Biochemist: The target is a putative ferredoxin subunit from Gammaproteobacteria, with this sequence: MNTVENREAIVATSAQYVPLCPADALAPGEMSRFDPEGMDPIVLCNYQGDYYALEDECTHAIASMAEGEFVEDQLVCPVHGGRFCVTTGAATKLPCRQALKTWPISIVDGVVCLQID

The starting design is a 66-residue minibinder: LRPLSFAEARRVLRKNARRMIGAEEADRLVDAFSEEDFRELERLAREGFPAYDTEAVLEWLRRKYQ

What is the site like?

Structural biologist: It is mostly loops. The target's stretch from Cys58 to Ala63 offers backbone hydrogen bonds and the side chains of His60 and Ile62. Around it lie the acidic Asp40, Glu55, Glu57 and Glu67, along with Pro78, Val79 and His80. All the structures and binding effects we discuss are computed, not measured.

Biochemist: Call the best design so far the template. What does leucine in place of Val12 do?

Structural biologist: The predicted effect is negative, so valine stays. In the binder's first helix, leucine still touches target Glu57 and Ile62 and also reaches Ala63, but binder Val57 loses contact with Ile62.

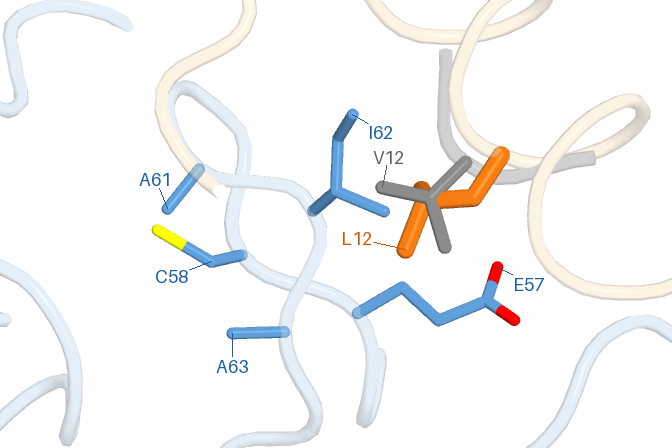
Leucine in place of Val12 near target Glu57, Ile62 and Ala63, with the old side chain gray, the new one orange and target residues blue. Dashes in these pictures mark polar contacts in a single prediction; the text follows the consensus of the predictions, so the two can differ.

Biochemist: And that substitution together with valine in place of Ala51 and arginine in place of Tyr52?

Structural biologist: This variant is expected to be a stronger binder and becomes the template. Binder loop position 51 only grazes target Ile62 either way. Arg52 keeps tyrosine's backbone hydrogen bond with Ile62 and its contact with target Val79, while adding packing against Ile62 and another bond to its backbone. That may explain the gain, though arginine isn't tested alone.

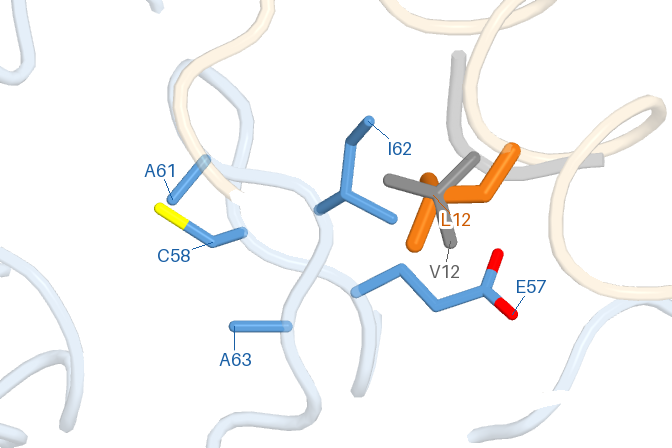
Leucine in place of Val12, beside target Glu57, Ile62 and Ala63.

Biochemist: What about going back to valine in place of Leu12?

Structural biologist: The predicted effect is positive, and the template now carries Val12, Val51 and Arg52. Valine gives up target Ala63 but keeps Glu57 and Ile62. It wins in both backgrounds, suggesting that the smaller side chain fits better.

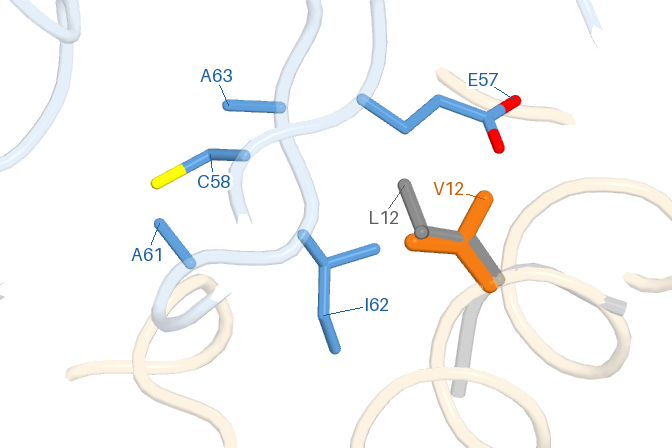
Valine in place of Leu12, beside target Glu57, Ile62 and Ala63.

Biochemist: Phenylalanine in place of Leu13, with leucine in place of Met20?

Structural biologist: We expect a weaker binder. Phenylalanine meets target Ile62 as leucine does, but position 20 loses its hold on target His60, perhaps because branched leucine lacks methionine's reach.

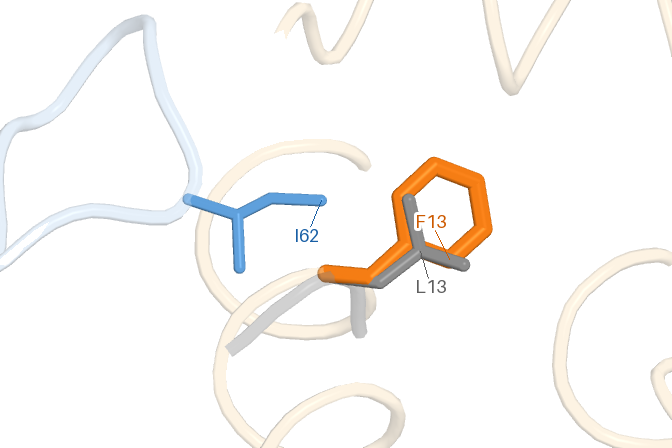
Phenylalanine in place of Leu13, beside target Ile62.

Biochemist: How about isoleucine in place of Leu1, alanine in place of Arg11 and proline in place of the binder's Glu55?

Structural biologist: The predicted effect is strongly negative. Alanine cannot form Arg11's salt bridges to target Asp40 and Glu57, and position 1 loses target Glu67. Proline rests against target His60, but may disturb the binder's fourth helix. Any of these could contribute.

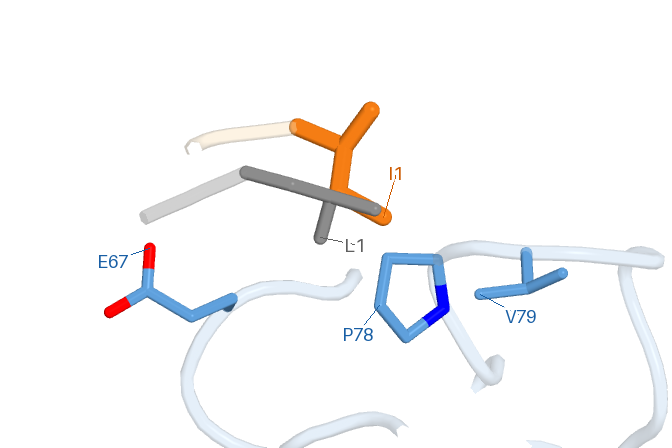
Isoleucine in place of Leu1, near target Glu67, Pro78 and Val79.

Biochemist: Methionine in place of Leu1, arginine in place of Lys15 and glycine in place of Arg52?

Structural biologist: That is expected to be a much weaker binder. Methionine loses target Pro78. Arg15 gains hydrogen bonds to the target backbone but drops lysine's salt bridge to Asp40. Glycine retains only the backbone pairing with target Ile62, and may loosen the binder's loop.

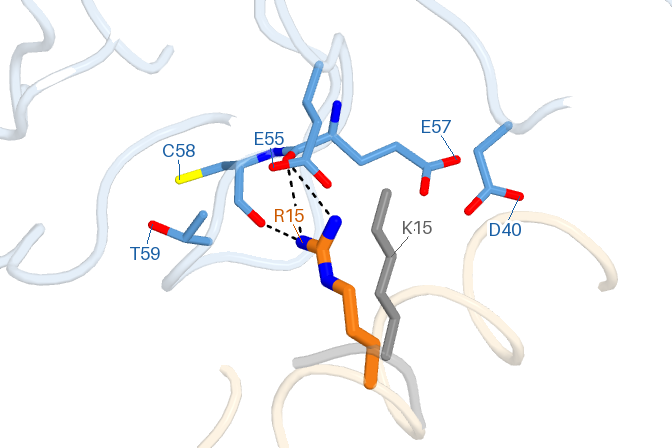
Arginine in place of Lys15, near target Asp40, Glu55 and Glu57.

Biochemist: What does arginine in place of the binder's Glu55 do alone?

Structural biologist: The predicted effect is about neutral, so the template stands. Glutamate only brushes target His60 and arginine finds no lasting partner, which probably explains why reversing the charge matters little.

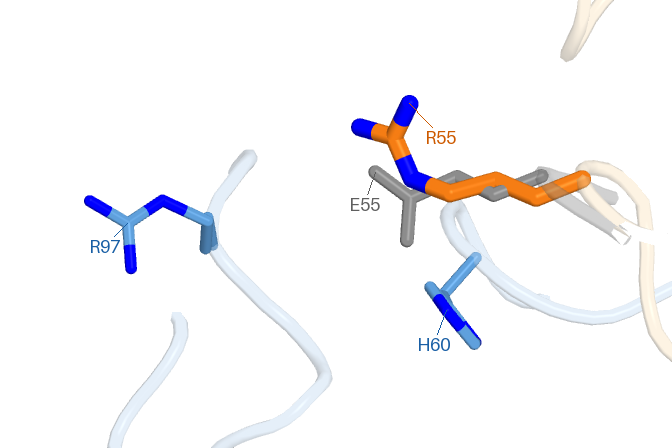
Arginine in place of binder Glu55, near target His60 and Arg97.

Biochemist: Methionine in place of Leu1, isoleucine in place of Leu44 and tyrosine in place of Arg52?

Structural biologist: A much weaker binder is expected. Methionine adds contact with target Val79, while position 44, in the third helix, stays off the interface. Tyrosine lacks arginine's packing and extra hydrogen bond at target Ile62. That again suggests Arg52 matters, though the other substitutions may share the blame.

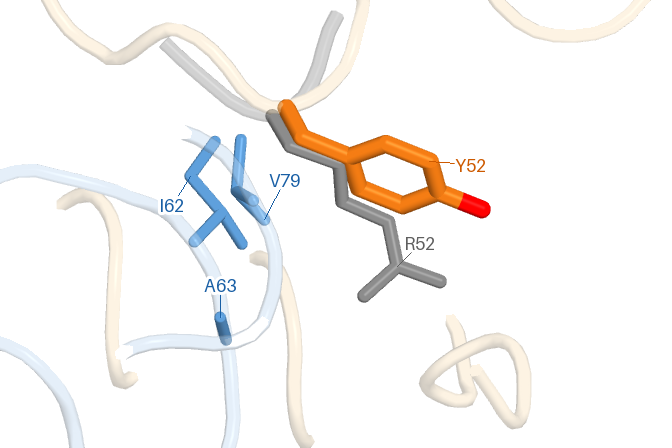
Tyrosine in place of Arg52, near target Ile62, Ala63 and Val79.

Biochemist: And leucine in place of Asp53, with serine in place of Thr54?

Structural biologist: Their predicted effect is strongly negative. Position 53 still touches target His80, and serine keeps the hydrogen bond to the backbone of target His60. These contacts don't explain the drop.

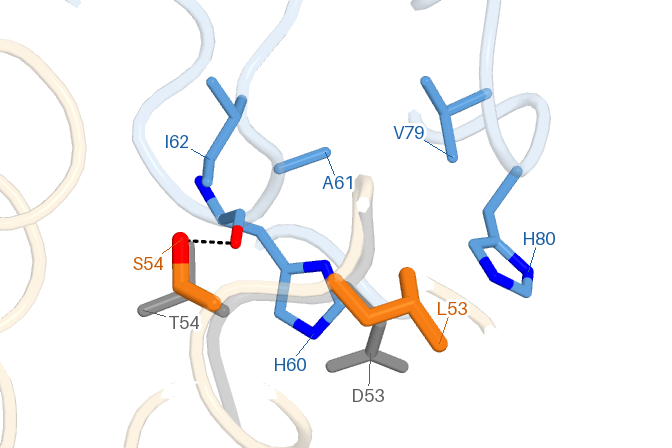
Leucine in place of Asp53 and serine in place of Thr54, near target His60 and His80.

Biochemist: Leucine in place of Glu8, with serine in place of Arg11?

Structural biologist: This variant is expected to be a far weaker binder. Leucine removes a negative charge near target Glu57, but serine trades salt bridges with Asp40 and Glu57 for a hydrogen bond to Glu57. Binder Met20 also loses target His60. The acidic patch seems to prefer a long, positive side chain.

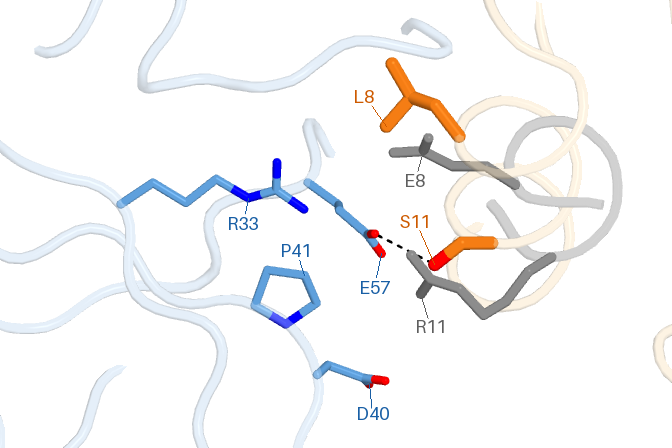
Leucine in place of Glu8 and serine in place of Arg11, near target Arg33, Asp40 and Glu57.

Biochemist: What about tyrosine in place of Arg19 and glutamine in place of Thr54?

Structural biologist: The predicted effect is large and negative. Tyrosine keeps target Gln98 but loses Thr59 and the salt bridge to target Glu55. Glutamine touches target His60 without bonding to its backbone, perhaps because it is too long.

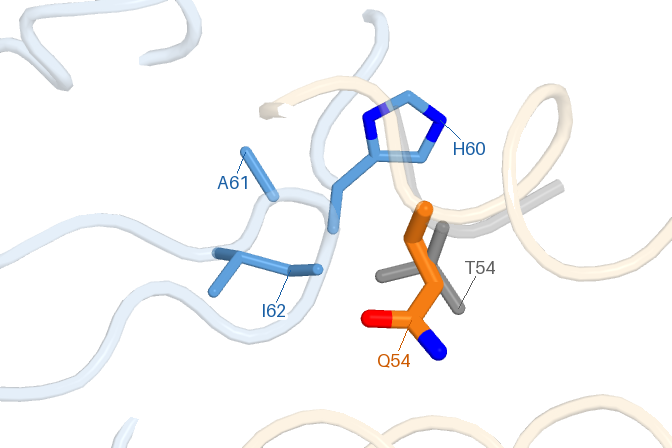
Glutamine in place of Thr54, near target His60, Ala61 and Ile62.

Biochemist: And histidine in place of Arg19, with serine in place of Thr54?

Structural biologist: This is expected to be a stronger binder, and both substitutions enter the template. Histidine gives up the salt bridge to target Glu55, but keeps Thr59 and Gln98 and hydrogen-bonds to Thr59's backbone. Serine retains threonine's bond to target His60 and adds a backbone-to-backbone one. Neither earns the credit alone, but the earlier loss involving Ser54 now looks more likely to come from Leu53.

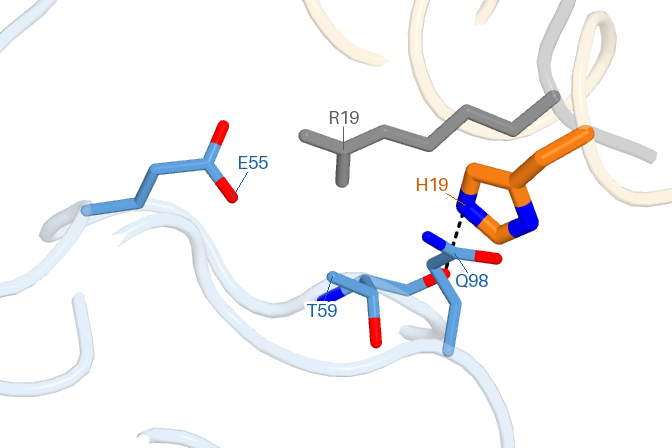
Histidine in place of Arg19, near target Glu55, Thr59 and Gln98.

Biochemist: Leucine in place of Val51, arginine in place of Asp53 and asparagine in place of Ser54?

Structural biologist: Together they have a strongly negative predicted effect. Position 51 remains peripheral. Arginine loses the hydrogen bond that Asp53 makes to target His80 in this template, and asparagine exchanges serine's bonds to target His60 for one to Ala61's backbone. The target's histidines may favor short polar partners here.

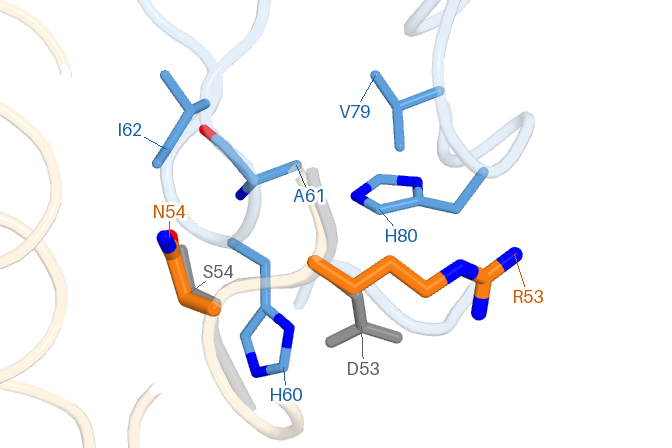
Arginine in place of Asp53 and asparagine in place of Ser54, near target His60, Ala61 and His80.

Biochemist: Asparagine in place of Lys15, glutamate in place of Asn16 and arginine in place of His19?

Structural biologist: We expect a much weaker binder, and its placement is too uncertain to assign contacts. In the template, Lys15 pairs with target Asp40, Glu55 and Glu57, while Asn16 bonds to the backbone of Cys58 and Ala61. Removing a positive charge and adding a negative one there plausibly causes repulsion.

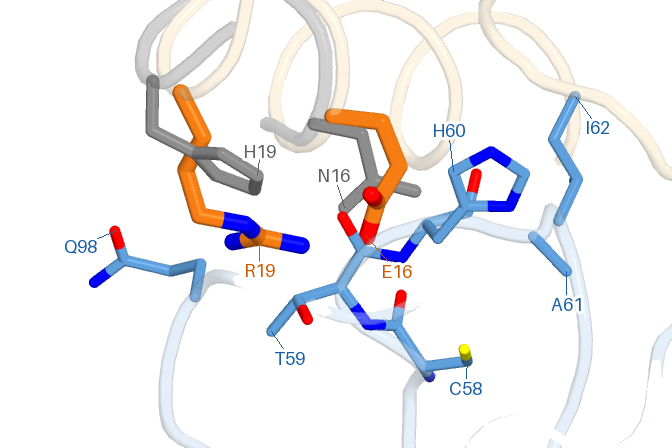
Glutamate in place of Asn16 and arginine in place of His19, overlaid on the template's pose near target Cys58, Thr59 and Gln98.

Biochemist: Methionine in place of Arg11, phenylalanine in place of Val12 and aspartate in place of the binder's Glu55?

Structural biologist: The predicted effect is strongly negative, with no reliable arrangement of the complex. Methionine cannot supply Arg11's salt bridges, phenylalanine may crowd target Ile62, and aspartate may fall short of target His60, to which the template's glutamate now hydrogen-bonds.

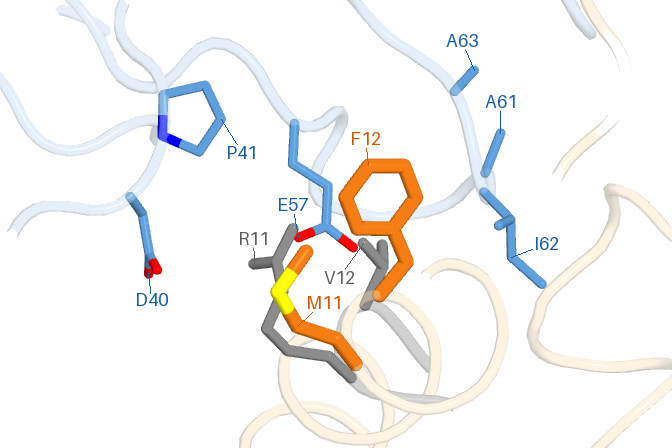
Methionine in place of Arg11 and phenylalanine in place of Val12, near target Asp40, Glu57 and Ile62.

Biochemist: What does tyrosine in place of Arg2 do?

Structural biologist: It is expected to give a far weaker binder. Arginine's salt bridge and backbone hydrogen bond to target Glu67 disappear, and tyrosine lies against Ile62 instead. Binder Leu1 and Leu4 lose their contacts too, suggesting that Arg2 anchors the opening loop.

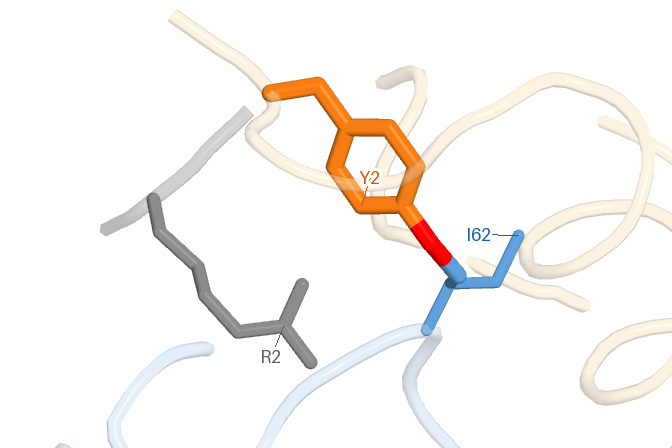
Tyrosine in place of Arg2 near target Ile62, with the template overlaid on the variant's pose.

Biochemist: And threonine in place of Asp53?

Structural biologist: The predicted effect is strongly negative, and the variant cannot be placed with confidence. Asp53 touches and hydrogen-bonds to target His80, so its carboxylate may be hard to replace.

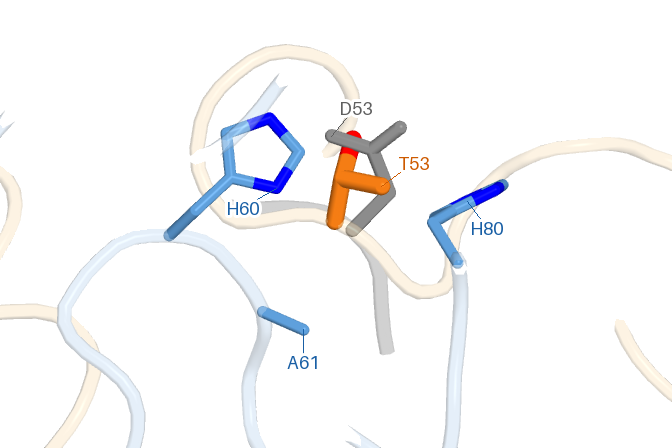
Threonine in place of Asp53, near target His60, Ala61 and His80.

Biochemist: Which design comes out best?

Structural biologist: The one carrying His19, Val51, Arg52 and Ser54. It has a confidently predicted interface and is expected to be a much stronger binder than the start: LRPLSFAEARRVLRKNARHMIGAEEADRLVDAFSEEDFRELERLAREGFPVRDSEAVLEWLRRKYQ

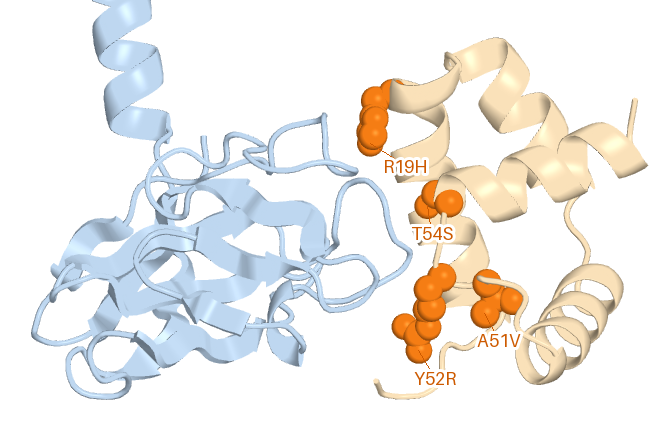
The final complex, with the target pale blue, the binder pale orange and side chains that differ from the start as orange spheres.

Biochemist: So what does this target want from a binder?

Structural biologist: The predictions favor positive side chains facing its acids: binder Arg2 at target Glu67, and Arg11 and Lys15 at the patch around Asp40 and Glu57. They favor moderately sized hydrophobic residues, binder Leu4, Val12 and Leu13, around target Ile62, with Met20 reaching His60. Binder Asn16, His19, Arg52 and the small Ser54 supply hydrogen bonds to the target's loop backbone, while Asp53 engages target His80.

They argue most directly against leucine at binder position 12, tyrosine at 2 and threonine at 53. Combined substitutions also suggest avoiding a loss of positive charge at 11 or 15, an acid at 16, and amide side chains at 54.